Reading a nanobody interface on a MoaD/ThiS family protein

The target is a MoaD/ThiS family protein from a Thermoprotei archaeon. Its sequence is: MKVNVYFYGVLKKFAGYSHIEVEVEENTSIKKLVRAVIKKINKADFAERFYDRNRDFVKPDIVVLINDKDINLLEGEKTIIKEGNKIVFIPSIHGG

The binder is a nanobody, which starts as: QVQLQESGGGLVQAGGSLRLSCAASGRTGILISMGWFRQAPGKEREFVAAIRWAVGLTNYADSVKGRFTISRDNAKNTVYLQMNSLKPEDTAVYYCAALYLYSDGTVTLYWGQGTQVTVSS

The predicted pose of the binder on its target:
Amino acid sequence: MKVNVYFYGVLKKFAGYSHIEVEVEENTSIKKLVRAVIKKINKADFAERFYDRNRDFVKPDIVVLINDKDINLLEGEKTIIKEGNKIVFIPSIHGG
Amino acid sequence: QVQLQESGGGLVQAGGSLRLSCAASGRTGILISMGWFRQAPGKEREFVAAIRWAVGLTNYADSVKGRFTISRDNAKNTVYLQMNSLKPEDTAVYYCAALYLYSDGTVTLYWGQGTQVTVSS
Repeated sequence: MKVNVYFYGVLKKFAGYSHIEVEVEENTSIKKLVRAVIKKINKADFAERFYDRNRDFVKPDIVVLINDKDINLLEGEKTIIKEGNKIVFIPSIHGG
Repeated sequence: QVQLQESGGGLVQAGGSLRLSCAASGRTGILISMGWFRQAPGKEREFVAAIRWAVGLTNYADSVKGRFTISRDNAKNTVYLQMNSLKPEDTAVYYCAALYLYSDGTVTLYWGQGTQVTVSS
């Protein structure tokens, strides 16, 4: 299945794209999609800004929306994505 | 355009408390986060605290952790900063900030006008 992934703020700069299409298996979690995004972008500076190795997920300051809803209002990292979902990654306000 | 209206600043003695408020109004979008920055005379604007809007997750500068508490009222699009155990070093203009995502893909960071906090020794 295909999903649309959008990057905002500094993530857009590091990714080199405003958005990408990512192909994943059905019943893929947002956690697995994050791994697929890193592989598809394949840029070390993007991965360094985007991914937190200790959490095996996005950096803590990055908001993740599925169809405009924050995943923390859903099932968090385990939220299952569906075909045609709009996935948004956006850095929030924080101290660094 | 979004407008940010700060209130609650003033003069307080060291060890005292103040509560800042900032209400966001205007053009609708997805409110991603709100926060507070401060700028003392002759210094750069520095981060104080922020709250992710949907879920209330907070982040603080080390210099205020344990003394300041950021909170929100979702219904009023209003963020608060409870400042306890104030020190003269907290003297600054405090600015509210709000980060919005719009349907056209625009992401915009808005700033308030600032409210003065003065902590006397």

Numbering is sequential along each chain, with no antibody scheme applied. The site on the target spans strand residues such as Y6, Y8, V63 and I90, loop residues including P60, D68, D70 and S92 to H94, and the helical N72 and L73. All structures and binding effects here are computed and would need experiments to confirm them. Each trial mutates the template, meaning the best design so far.

Problem: Binder A97, in CDR3, only grazes target I93. How would A97H change the interaction?

Solution: It is predicted to weaken it greatly, so the template stands. No reliable pose emerges, perhaps because histidine is too bulky for the base of this loop.

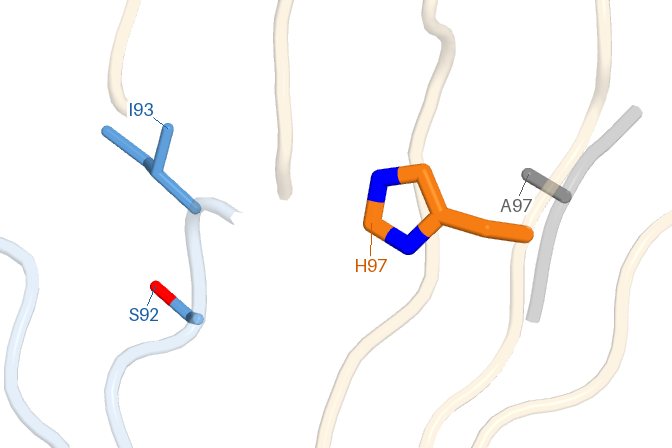
A97H beside target S92 and I93, with the old side chain gray, the new one orange and target residues blue. Throughout, dashed lines are the polar contacts of just the one model drawn; some don't hold up in repeat predictions, and the text doesn't count them.

Problem: Binder I30 rests on target D68, while M34 and G105 just brush target I93 and Y8, respectively. If we swap in I30L, M34I and G105L, does the binder hold on differently?

Solution: Yes, it is predicted to hold better, and this becomes the template. L30 and I34 behave like their predecessors, while L105 packs against target Y6 and K86 and makes a backbone hydrogen bond to Y8. That added packing is a plausible cause, though this trial cannot separate the mutations.

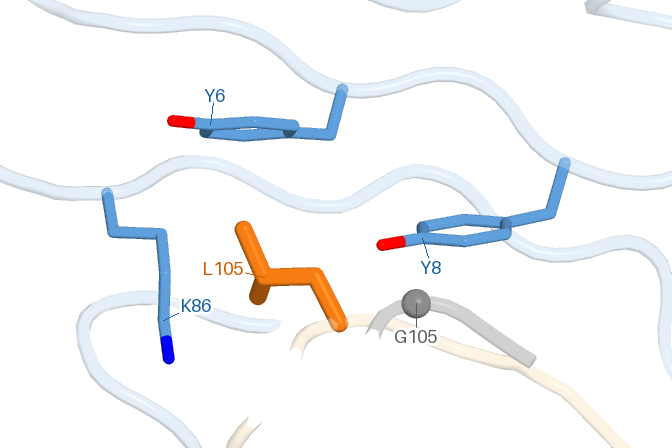
G105L with target Y6, Y8 and K86.

Problem: Binder S33, in CDR1, lies against target I93 and hydrogen-bonds to its backbone. Does S33E give the target a stronger partner?

Solution: Yes, a far stronger one by prediction, and it becomes the template. E33 keeps both contacts and adds packing and a hydrogen bond to target S92. The longer polar side chain seems to secure this loop, outweighing losses that include binder R52's salt bridge to target D70.

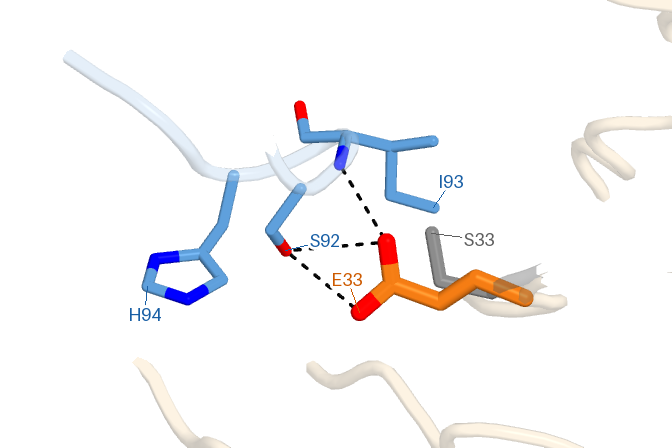
S33E with target S92, I93 and H94.

Problem: Binder L30 rests on target D68, and L101 skims target Y8, L65 and D68. What would L30G with L101F do to the interaction?

Solution: The pair is expected to weaken it and is dropped. F101 packs against target Y8, L65, V88 and I90, but G30 makes no lasting contact, and binder R52 trades its hydrogen bond to target P60 for the D70 salt bridge. The losses may outweigh the aromatic packing, though neither mutation is tested alone.

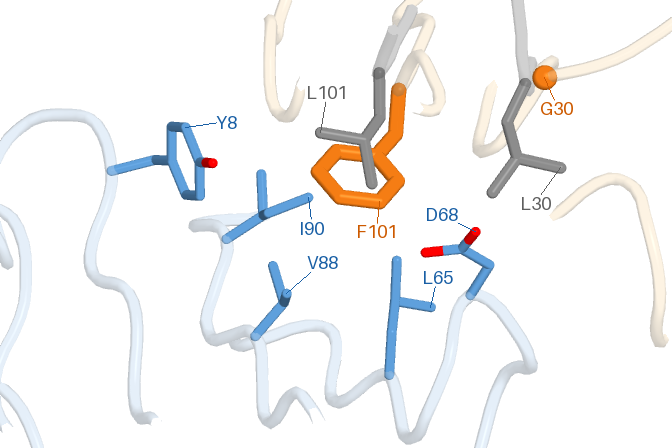
L101F and L30G with target Y8, L65, D68, V88 and I90.

Problem: Binder I34 hardly reaches target I93. If we restore methionine with I34M, does the hold change?

Solution: Not really; predicted binding is about the same, and the template keeps I34. Methionine is equally remote, suggesting that M34I contributed little earlier.

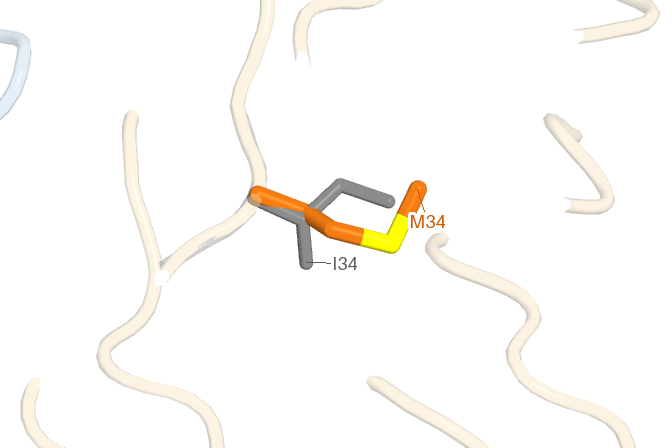
I34M, with no target residue close enough to be drawn.

Problem: Binder A54, in CDR2, lightly touches target L73. Does A54V make a stronger partner?

Solution: No, a weaker one in the model, so A54 stays. Valine does pack against L73, and the contacts leave the loss unexplained.

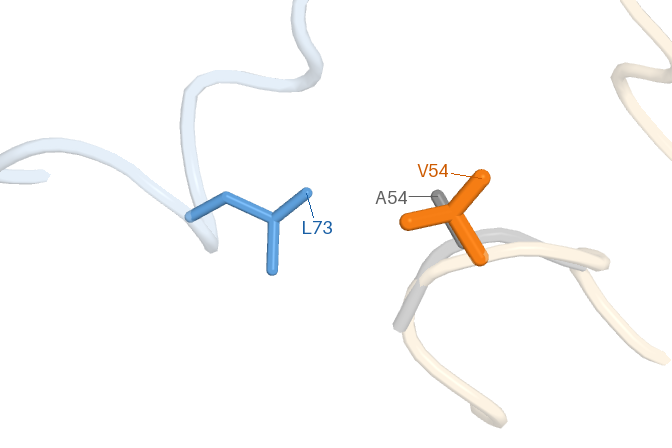
A54V with target L73.

Problem: Binder L30, N59 and L99 lean on target D68, H94 and I93, respectively. How would L30D, N59Y and L99V together change the interaction?

Solution: They are predicted to weaken it sharply and are discarded. Y59 still meets H94, but D30 loses its contact and V99 only grazes target I90 and I93. Aspartate may be repelled by D68 and valine may be too short, but the blame cannot be divided.

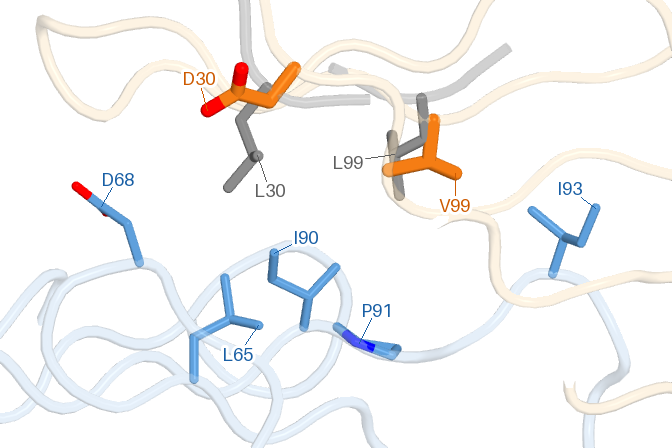
L99V and L30D with target L65, D68, I90, P91 and I93.

Problem: Binder L99 packs against target I93. If we swap in L99F alone, does the binder hold differently?

Solution: Yes, it loses much of its predicted hold, and L99 stays. F99 still contacts I93, so the contacts offer no explanation; a rigid ring may simply fit poorly here.

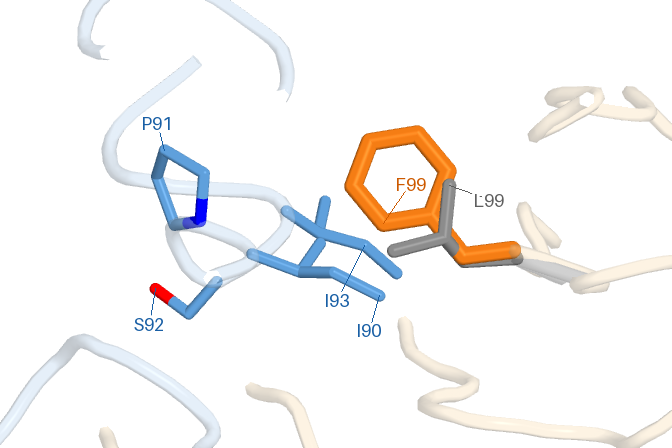
L99F with target I90, P91, S92 and I93.

Problem: Binder E33 packs on target S92 and I93, hydrogen-bonding to S92 and the I93 backbone. Would E33Y make a stronger partner?

Solution: No, a far weaker one by computation, so E33 remains. Tyrosine keeps the packing and the backbone bond but loses the S92 bond, while binder A50 loses contact with I93. Serine also lacked the S92 bond, which points to its importance.

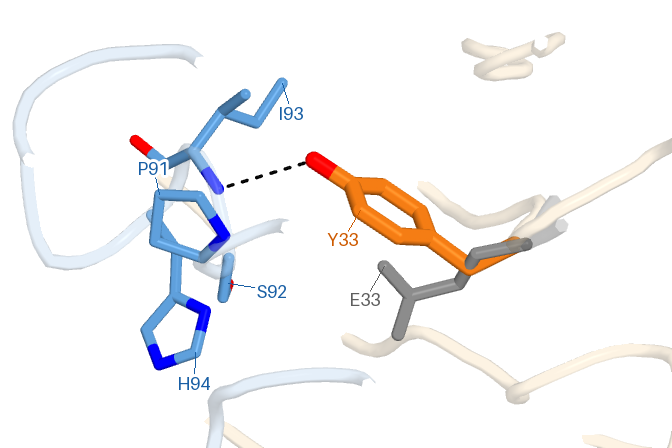
E33Y with target P91, S92, I93 and H94.

Problem: Binder L105 lies against target Y6 and K86, with a backbone hydrogen bond to Y8. How would reverting it, L105G, change the interaction?

Solution: It is predicted to weaken it, so leucine stays. Glycine retains the hydrogen bond but loses the packing. Leucine's value therefore probably lies in covering the Y6 ring and the hydrocarbon stem of K86.

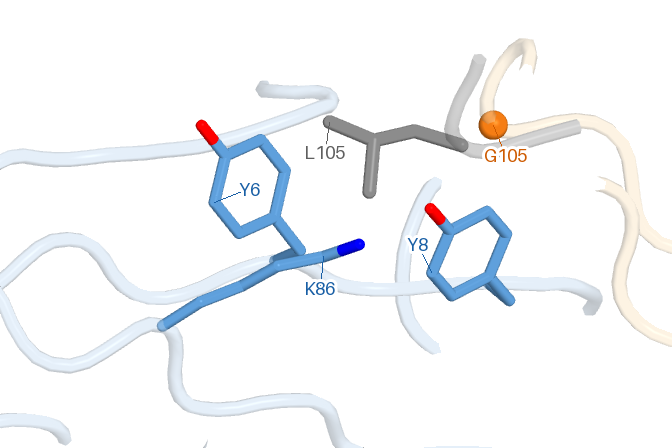
L105G with target Y6, Y8 and K86.

Problem: Binder L109 makes only glancing contact with target I93. If we introduce L109S, is the hold any different?

Solution: Yes, the modelled hold weakens, and the template is unchanged. Serine has no persistent target contact. Leucine may help shield I93 from water or support CDR3 itself.

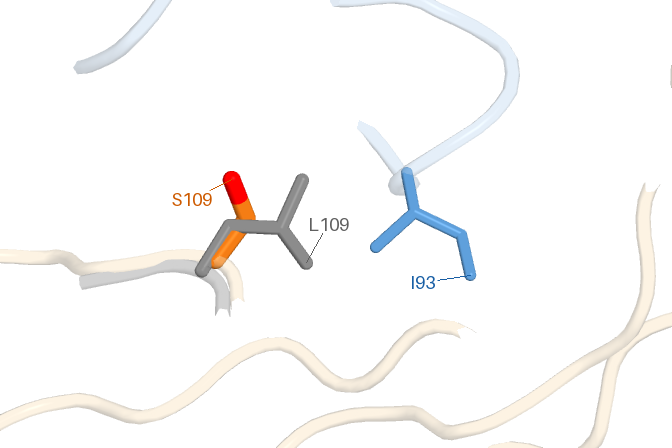
L109S with target I93.

Problem: Binder I32 sits on target V63 and I90, and A54 brushes target L73. Do I32V and A54Q give the target a stronger partner?

Solution: Yes, a stronger one is predicted, and both enter the template. V32 keeps the same contacts. Q54 packs on target D70 and L73 and hydrogen-bonds to the backbones of D68 and D70. Its long amide side chain offers bonds that alanine and valine cannot, a likely benefit, although I32V may contribute too.

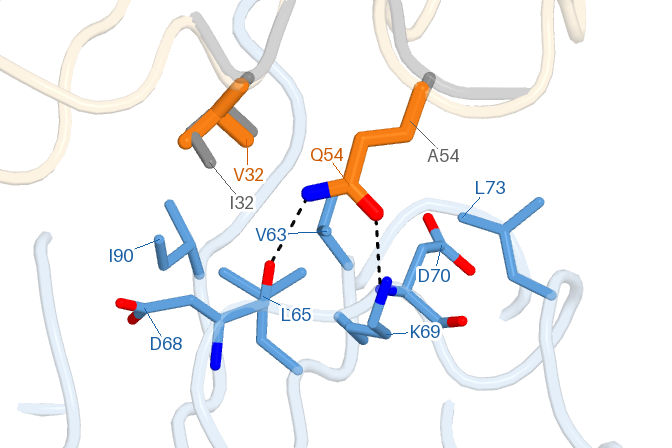
I32V and A54Q with target V63, D68, D70, L73 and I90.

Problem: Binder V107 packs against target Y8. How would V107I change the interaction?

Solution: It likely wouldn't change predicted binding, so V107 stays. Isoleucine also reaches target I90, and binder L101 settles against Y8, yet the extra contact brings no clear gain.

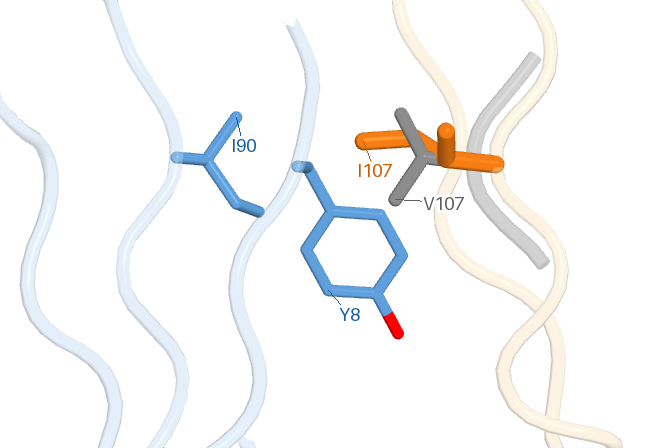
V107I with target Y8 and I90.

Problem: Binder E33 bonds to target S92 and I93, while L105 contacts target Y6, Y8 and K86. If we swap in E33T and L105N, does the hold change?

Solution: Yes, the predicted hold falls steeply, and neither is kept. With no dependable pose, new contacts cannot be read. Threonine may be too short to reach S92, and asparagine too polar to replace leucine.

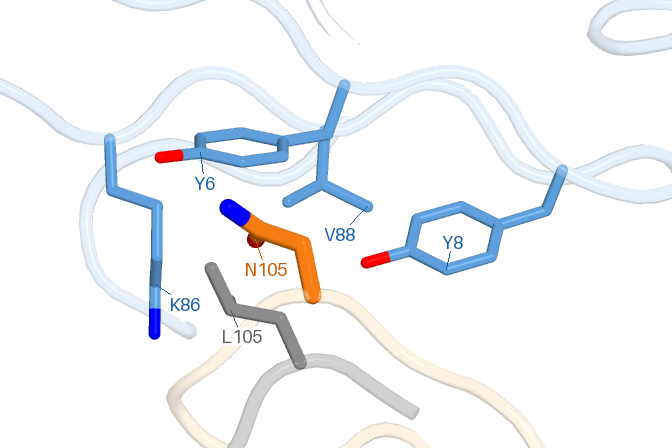
L105N, laid onto the template's pose, with target Y6, Y8, K86 and V88.

Problem: Binder G35 is barely in contact with target I93, while R52 packs on target V63 and hydrogen-bonds to the P60 backbone. Do G35W and R52V make a stronger partner?

Solution: No, a much weaker one in the model, and the template stands. W35 meets I93 and V52 keeps V63, but the P60 bond disappears and the pose shifts. Binder E33 loses target I93, and binder V32 loses V63. Tryptophan may wedge the surfaces apart, though losing arginine could also matter.

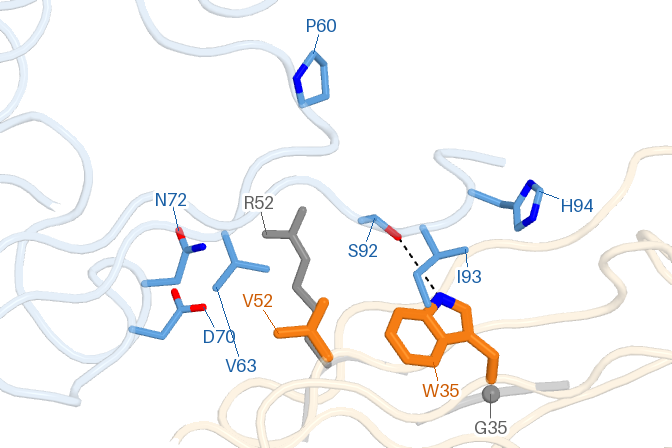
R52V and G35W with target P60, V63, D70, S92, I93 and H94.

Problem: Binder R52 engages target P60 and V63, L99 rests on target I93, and T106 has no regular contact. How would R52G, L99I and T106I change the interaction?

Solution: They are expected to weaken it and are not adopted. I99 packs on target I90 and I93, while G52 and I106 make no sustained contact. Removing arginine is a plausible cause, but it is not isolated.

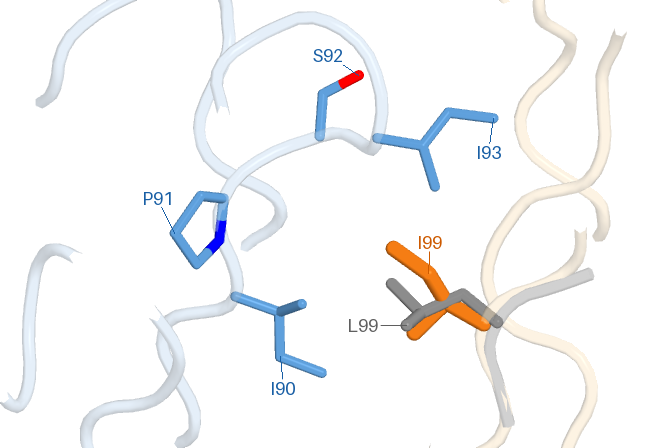
L99I with target I90, P91, S92 and I93.

The best design overall carries I30L, I32V, S33E, M34I, A54Q and G105L. It has a confidently modelled interface and is predicted to bind far better than the start. Its sequence is: QVQLQESGGGLVQAGGSLRLSCAASGRTGLLVEIGWFRQAPGKEREFVAAIRWQVGLTNYADSVKGRFTISRDNAKNTVYLQMNSLKPEDTAVYYCAALYLYSDLTVTLYWGQGTQVTVSS

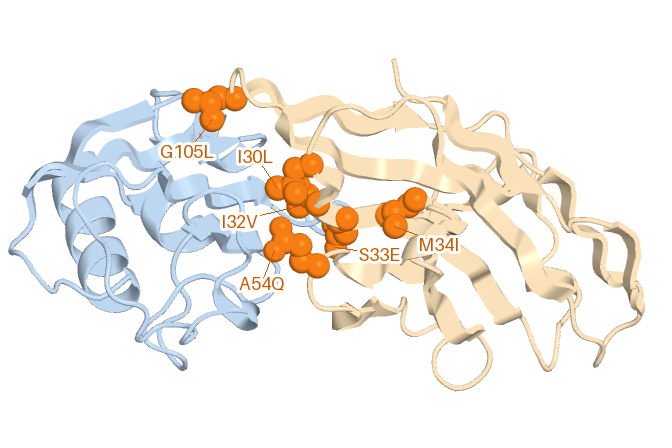
The final complex, with the target pale blue, the binder pale orange and side chains that differ from the start as orange spheres.

What does this target want? The predictions favor a snug hydrophobic surround for target I93, supplied by binder F37, A50 and L99, with L109 nearby. They most clearly favor glutamate at binder 33, bonding to target S92 and I93, and also leucine at 105, covering target Y6 and K86. Aliphatic side chains at binder 32 and 107 suit target V63, I90 and Y8. With less certainty, since they were changed only in combination, they favor leucine at binder 30, and arginine at 52 and glutamine at 54 reaching the target's loop backbone.

The predictions argue against aromatic rings at binder 33 and 99, histidine at 97, valine at 54, glycine at 105, serine at 109 and, tentatively, bulk at 35. Extra packing alone often brings no predicted gain, so they favor additions that preserve the existing hydrogen bonds and fit.